User: The target is a phage tail assembly protein from an unclassified Richelia, possibly just one domain of it: MITEFNFILPKGLVDVEGKIHQQGVMRLTTAKDELYVYSYHDIPPNPAYKVFTMLSRVIVRLGELTILTPELLENLFIHDLAYLREFYNRINQQGSTDIPVQCPQCGTNFKQELVLSGES

The starting binder is a nanobody, numbered sequentially along its chain: EVKLVESGGGLVQPGGSLRLSCAASGSSSIFDLVGWYRQTPGKQRDLVADITAGGSTFYGDSVKGRFTISRDNTKNTVYLQMNSLKPEDTAVYYCYGKLIYGGDYWGQGTQVTVSS

In silico complex, binder last:
């Protein structure tokens, strides 16, 4: 069973020394991760910040940056953040878009495969 | 409580080899990532190598081809085989581990000195 997935950021996270980190590993999210992120106390409270909290837990490696905090991930370029959100959804929804809704070619409510996690 | 214990450091001549070990104790929890950082006085800790629970490895540029990281899940131990050692490899080597649900842990460090 594959629980870890490699990724390459389009732009890369630039650290305080100017080094660019692009290659990383993300693991599958568990119910325990969801409970943690739901219970996490942001300062200030910000529902949008929960995505950073979750990513900081499930990104196992990003370049040479082993200790990943939500604050460090604030430095992601927007393109990379969007990439990671989509990557997160795809690996955790492996098989979630397996429901090819009844699409008889007319009304086509197919593919609500978009992100549904992190609704906090 | 979870503890990381390093061993295997010491003094070695240039071109020599050492094998560092990092044993985890005090928990049956799985580490998402375990690895080695090194630090020289006055500098930040540099990543040397790490390995994920899934076996994905990463090496710092200065050690690629000379160092090999491995883990033995039956002994809950991570190894760093260091070959072709150079004086520039002299540092304190720290074991680092990230538990899947338990946070980050550092060992106490072990000195590696490469000197003739």
């Amino acid at each position: 069973m594959i629980t870890e997935f490699n990724f390459i950021l389009p732009k890369g996270l630039v650290d305080v020394e100017g080094k660019i980190h692009q290659q990383g590993v993300m693991r599958l999210t568990t119910a325990k991760d969801e409970l943690y992120v739901y219970s996490y106390h942001d300062i200030p409270p910000n529902p949008a910040y929960k995505v950073f909290t979750m990513l900081s837990r499930v990104i196992v490696r990003l370049g040479e940056l082993t200790i990943l905090t939500p604050e460090l991930l604030e430095n992601l370029f927007i393109h990379d953040l969007a990439y990671l959100r989509e990557f997160y959804n795809r690996i955790n929804q492996q098989g979630s878009t397996d429901i090819p809704v009844q699409c008889p070619q007319c009304g086509t409510n197919f593919k609500q495969e978009l992100v549904l996690s992190g609704e906090s | 409580e979870v503890k990381l214990v390093e061993s295997g450091g010491g003094l070695v001549q240039p071109g020599g080899s050492l094998r560092l070990s990092c044993a985890a104790s005090g928990s049956s929890s799985i580490f998402d990532l375990v690895g080695w950082y090194r630090q020289t006085p006055g500098k930040q800790r540099d990543l040397v190598a790490d390995i994920t629970a899934g076996g994905s490895t990463f090496y710092g540029d200065s050690v690629k081809g000379r160092f090999t990281i491995s883990r033995d899940n039956t002994k809950n131990t991570v190894y760093l085989q260091m070959n072709s050692l150079k004086p520039e490899d002299t540092a304190v080597y720290y074991c680092y581990g990230k538990l899947i649900y338990g946070g980050d842990y550092w060992g106490q460090g072990t000195q590696v000195t490469v000197s003739s």

Where does it sit?

Model: The binder's CDR2 lies against the target's strand residues E4, V60 and R61, with binder D50 forming a salt bridge to R61. CDR1 meets target R27 and V60, while CDR3 reaches R27, the loop residue T30 and the helix residue K32. The binder's framework residues Y37 and L47 rest on a target loop, at T66 and E64 respectively.

All structures and outcomes here are computational: predictions decide them, not experiments. Each design adds binder substitutions to the template, meaning the best design so far.

User: The binder's F58, in CDR2, packs against target R61 and E64. Is F58D likely to strengthen binding?

Model: No, it probably weakens it greatly. The prediction no longer settles on a reliable complex. Aspartate likely lacks the broad surface that the ring lays against those long side chains, and it brings a negative charge near E64.

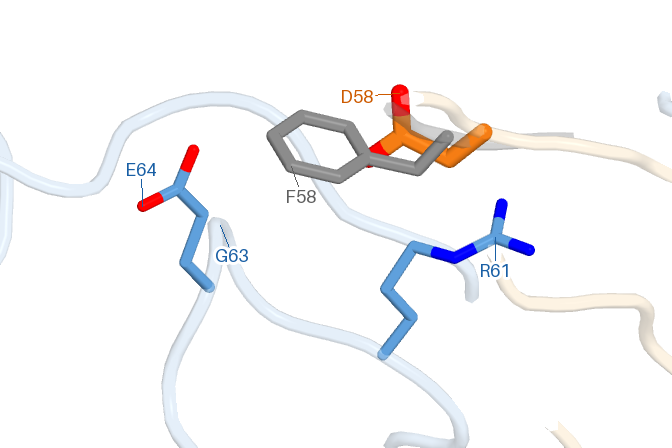
F58D near target R61, G63 and E64, with the old side chain gray, the new one orange and target residues blue. These views use one predicted model apiece and draw its polar contacts as dashes; the text counts only contacts that most of the models share.

User: In CDR3, Y101 hydrogen-bonds to target T30 and packs against T30 and K32. Should I prioritize Y101F when choosing which binders to make?

Model: No, deprioritize it; predicted binding falls sharply, and the binder's placement becomes uncertain. Phenylalanine keeps the ring and lacks only the hydroxyl, which suggests that the hydrogen bond to T30 matters.

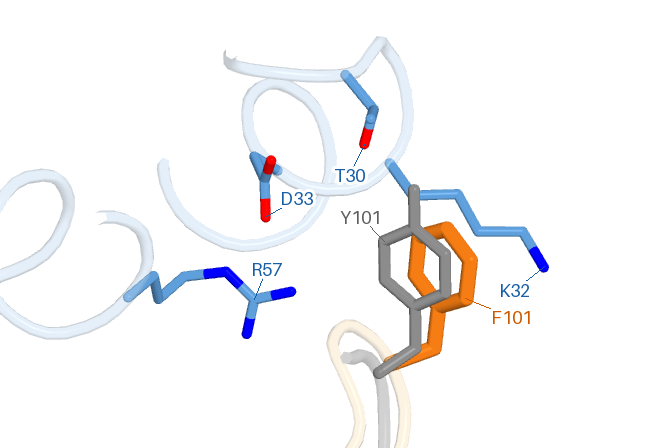
Y101F with target T30, K32, D33 and R57.

User: D32, in CDR1, forms a salt bridge with target R27 and touches V60. Relative to the template, would D32E be expected to raise or lower binding?

Model: Raise it, most likely, so this becomes the template. Glutamate makes the same salt bridge and the same V60 contact. Its extra methylene may let the carboxylate meet R27 more comfortably, though the contacts alone don't show why it gains.

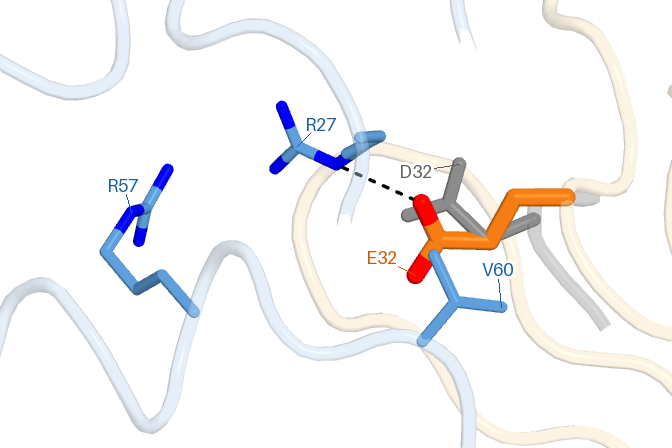
D32E with target R27, R57 and V60.

User: Next door, the binder's L33 packs against target V60. True or false: L33H would cost the binder some of its binding.

Model: True, much of the predicted binding is lost, and no dependable arrangement emerges. Leucine against valine is a hydrophobic match, which a flat, polar imidazole probably reproduces poorly.

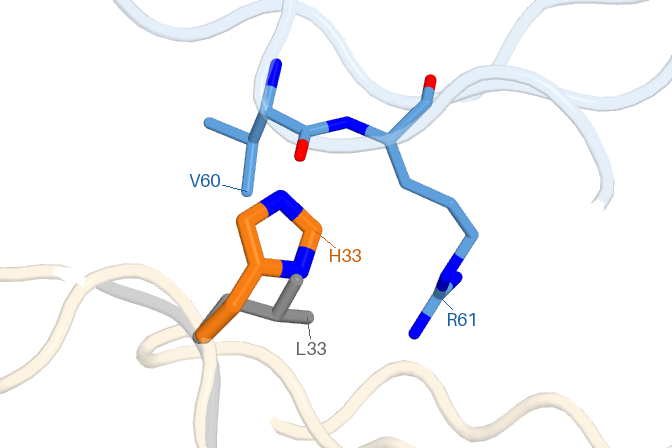
L33H, laid onto the earlier design's pose, with target V60 and R61.

User: The template's E32 pairs with target R27 and contacts V60. Is E32P likely to strengthen binding?

Model: No, it probably weakens it severely, leaving no trustworthy model of the complex. Proline cannot form the salt bridge, and its constrained backbone may also reshape CDR1.

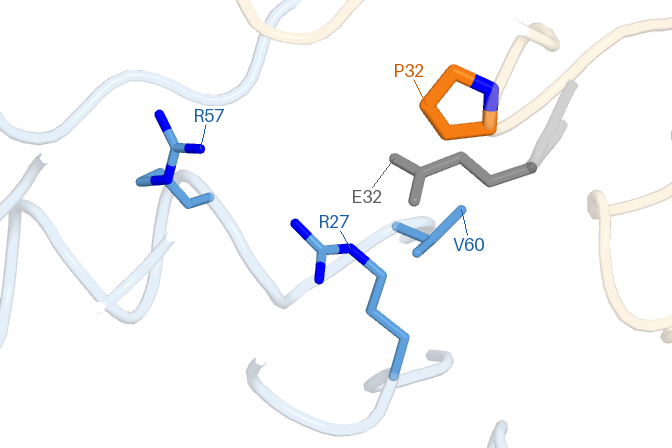
E32P with target R27, R57 and V60.

User: Consider E32D together with S56F. Binder E32 holds that bridge to R27, and binder S56, in CDR2, hydrogen-bonds to target N6 and R61. Should I prioritize this pair?

Model: No, deprioritize it; predicted binding falls. D32 now only grazes target E4, R27 and V60, while F56 trades its hydrogen bonds for packing on E4, N6 and V25. Binder K98 gains a hydrogen bond to the target's T66 backbone, and binder I100 loses its backbone bond to R27. The lost polar contacts plausibly outweigh the new packing, but E32D also undoes an earlier gain, so S56F cannot be judged alone.

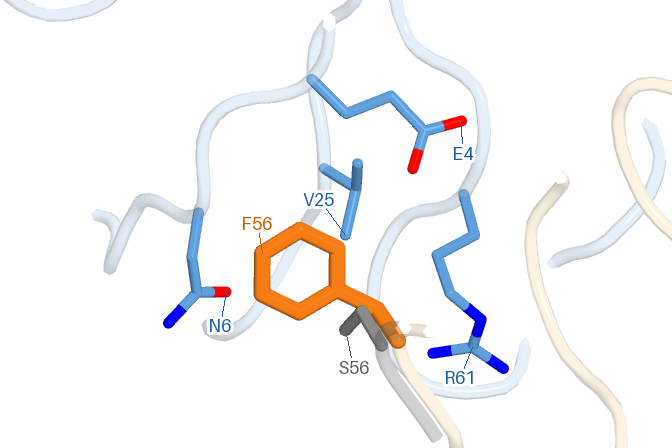
S56F with target E4, N6, V25 and R61.

User: Back to the binder's Y101, with its hydrogen bond to T30 and packing on T30 and K32. Would Y101H be expected to raise or lower binding?

Model: Neither; it would likely leave binding about unchanged, so the template stays. Histidine keeps those contacts and adds a hydrogen bond to target R57. Elsewhere, binder K98 gains a bond to the V60 backbone, and I100 loses its backbone bond to R27. A ring that can hydrogen-bond seems able to stand in for tyrosine.

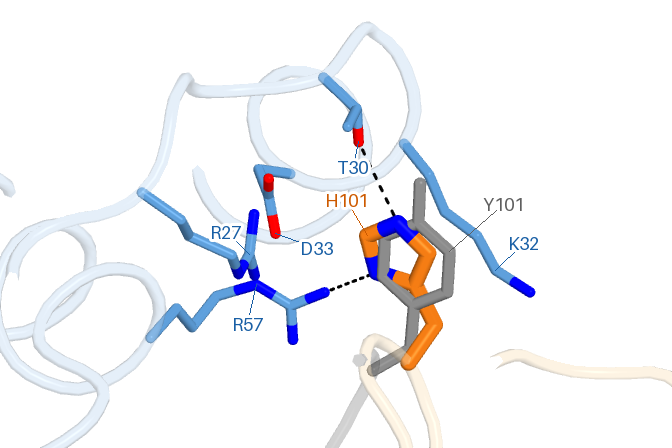
Y101H with target R27, T30, K32, D33 and R57.

User: True or false: Y101L, replacing that same tyrosine against target T30 and K32, would cost some binding.

Model: True, predicted binding drops steeply, and the binder has no well-defined position. Like phenylalanine, leucine offers T30 no side-chain hydrogen bond, so hydrophobic bulk alone appears insufficient here.

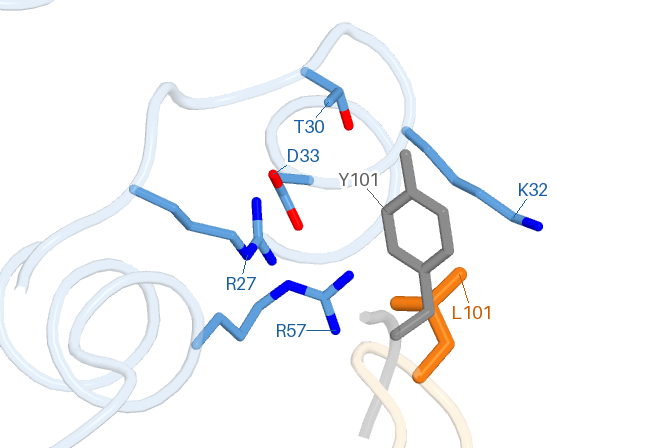
Y101L with target R27, T30, K32, D33 and R57.

User: I100, in CDR3, packs against target R27 and hydrogen-bonds to it through its own backbone. Is I100K likely to strengthen binding?

Model: Yes, likely, and I100K joins the template. Lysine still packs against R27, but the backbone bond is gone and two positive charges now sit close together. These contacts don't explain the gain, since like charges would normally be a penalty.

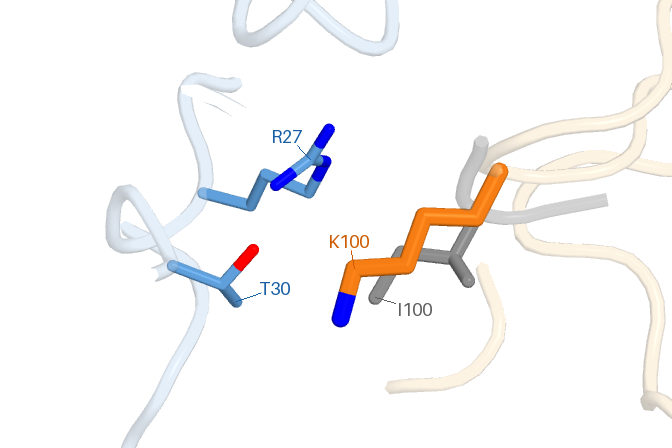
I100K with target R27 and T30.

User: A53, in CDR2, hardly reaches target E4, and D104, in CDR3, only brushes target T66 and I67. Should I prioritize A53V with D104R?

Model: Yes, prioritize it; predicted binding rises, and both substitutions carry forward. V53 remains marginal at E4, whereas R104 hydrogen-bonds to the T66 backbone and packs against I67. Binder K98 loses a bond to the target's I59 backbone. Arginine's reach and hydrogen-bond donors offer a plausible explanation, but neither substitution appears alone, so the credit belongs to the pair.

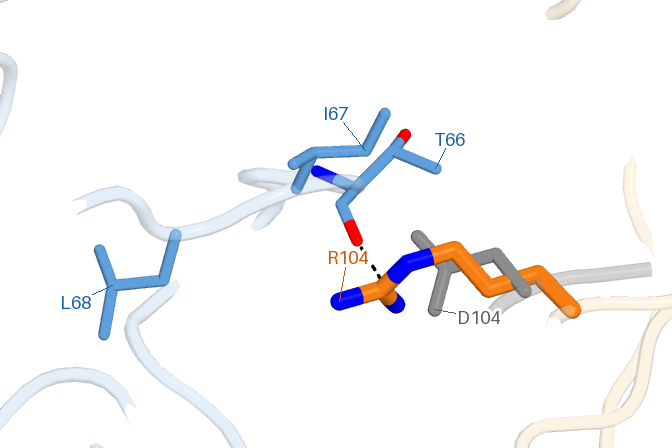
D104R with target T66, I67 and L68.

User: The backbone of G54, in CDR2, hydrogen-bonds to target E4. Would G54N be expected to raise or lower binding?

Model: Lower it, most likely. Asparagine packs against E4 but loses the backbone bond. Binder T52 also gains packing on E4, K98 regains its I59 bond, and Y37 switches its hydrogen bond from T66 to the E64 backbone. Glycine may permit a loop shape that presents the backbone to E4 better.

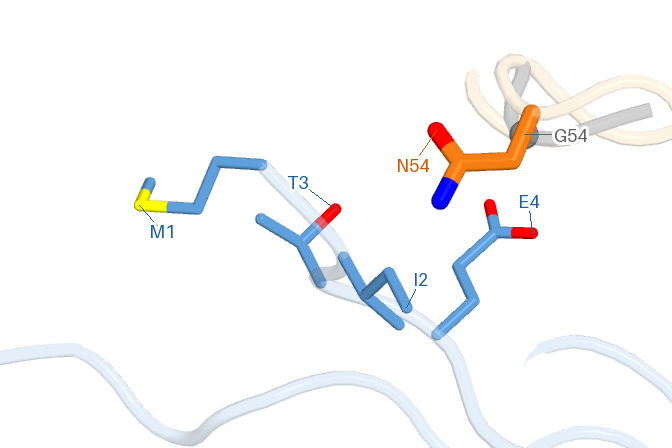
G54N with target M1, I2, T3 and E4.

User: I51, also in CDR2, has almost no contact with target R61. True or false: I51T would cost some binding.

Model: True, some predicted binding is lost. Threonine is just as peripheral, but its neighbors shift: binder T52 packs on V60 instead of V25, S56 loses its bond to N6, and F58 leaves Q23. Isoleucine probably supports CDR2 from within the nanobody.

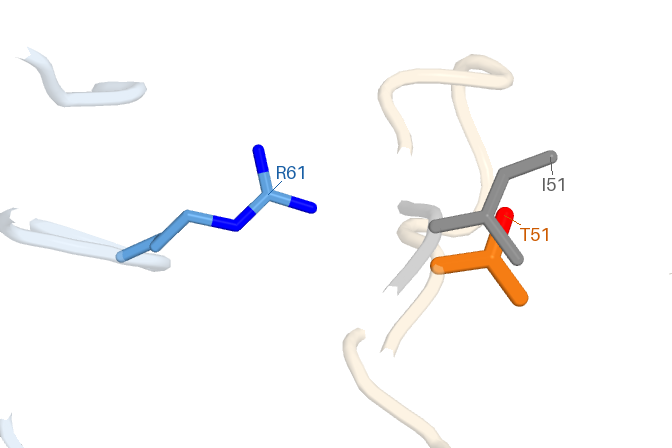
I51T with target R61.

User: Binder T57, in CDR2, skims target R61, while Y101 bonds to T30 and packs against K32. Is T57A with Y101D likely to strengthen binding?

Model: No, the pair probably weakens it. A57 stays at the fringe of R61, and D101 loses both contacts, only just reaching target R57. Aspartate may be too short to do the ring's job, although T57A could contribute to the decline.

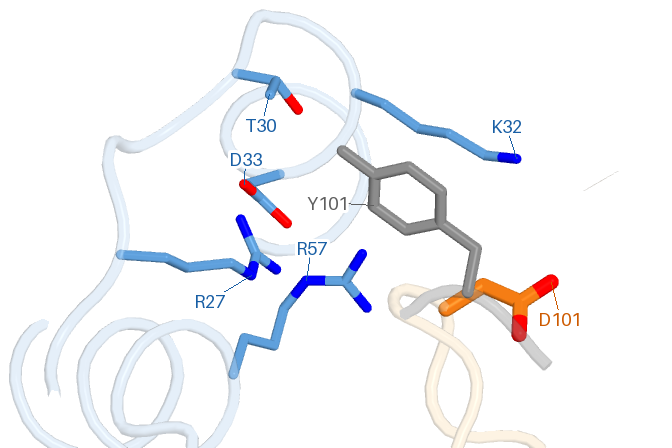
Y101D with target R27, T30, K32, D33 and R57.

User: T52, in CDR2, hydrogen-bonds to target E4 and packs against V25. Should I prioritize T52S?

Model: No, deprioritize it; predicted binding falls a long way. Serine keeps the E4 bond but loses the V25 contact. Binder S56 also loses its backbone bond to R61, and F58 pulls away from Q23 and G63. Threonine's methyl group seems to help seat the whole loop.

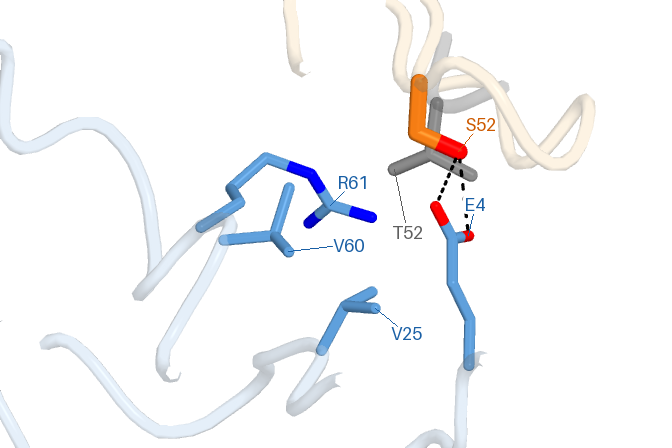
T52S with target E4, V25, V60 and R61.

User: In the current template, F58 packs against target Q23, R61, G63 and E64. Would F58W be expected to raise or lower binding?

Model: Neither; binding would likely stay about the same, and the template keeps F58. Tryptophan retains R61 and E64 while giving up Q23 and G63. Together with the aspartate result, this suggests that an aromatic face over R61 and E64 matters, while a larger ring adds nothing.

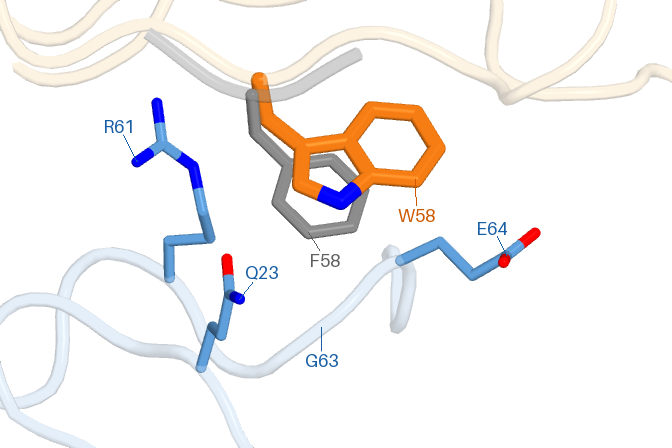
F58W with target Q23, R61, G63 and E64.

User: Binder L33 sits on target V60, and R104 bonds to the T66 backbone and packs against I67. True or false: L33Y with R104T would cost some binding.

Model: True, the predicted loss is large, and the complex can no longer be modelled with confidence. Tyrosine may crowd V60, echoing the trouble with histidine, and threonine probably cannot span the distance that arginine does. Either or both could be responsible.

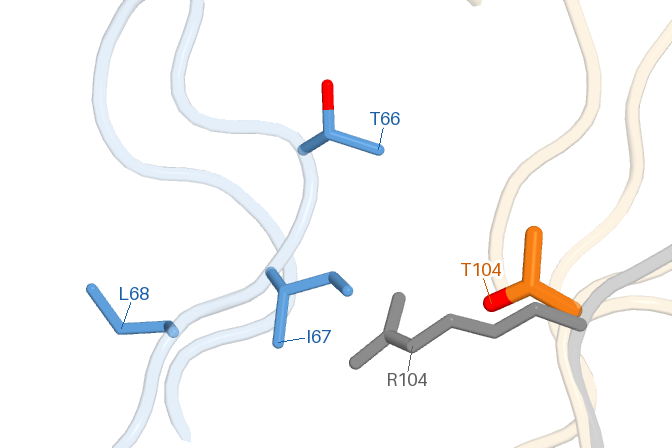
R104T, laid onto the earlier design's pose, with target T66, I67 and L68.

User: Which design comes out best overall?

Model: The one carrying D32E, A53V, I100K and D104R: EVKLVESGGGLVQPGGSLRLSCAASGSSSIFELVGWYRQTPGKQRDLVADITVGGSTFYGDSVKGRFTISRDNTKNTVYLQMNSLKPEDTAVYYCYGKLKYGGRYWGQGTQVTVSS

Its predicted binding is far better than the starting design's, though confidence in the modelled interface is only moderate, and whether it really binds is unknown.

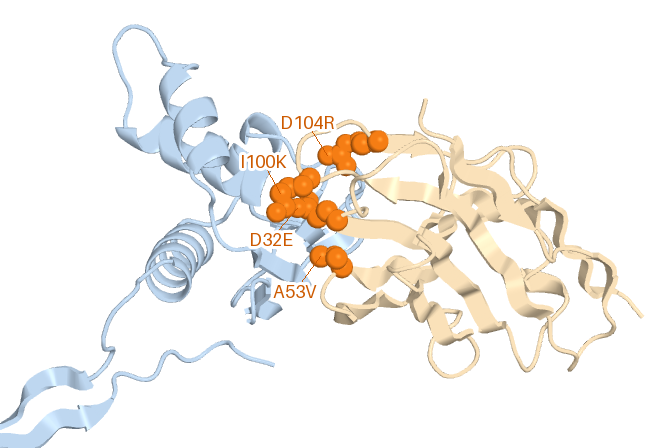
The whole final complex, with the target pale blue, the binder pale orange and side chains that differ from the start as orange spheres.

User: What does this target want from a binder?

Model: In CDR1, the predictions favor glutamate at 32 to pair with target R27, and leucine at 33 against V60. In CDR2, they favor threonine at 52 for E4 and V25, glycine at 54 for the backbone bond to E4, an aromatic ring at 58 over R61 and E64, and isoleucine at 51 as likely support. Binder D50 and S56 supply polar contacts to R61, though neither is varied alone.

In CDR3, they favor a hydrogen-bonding ring at 101, tyrosine or histidine, facing target T30. Lysine at 100 is preferred to isoleucine for unclear reasons, and arginine at 104, reaching T66 and I67, is supported only alongside V53.

The predictions argue against proline at 32, histidine at 33, aspartate at 58 and purely hydrophobic side chains at 101. Even dropping the methyl at 52 or adding a side chain at 54 is expected to cost binding.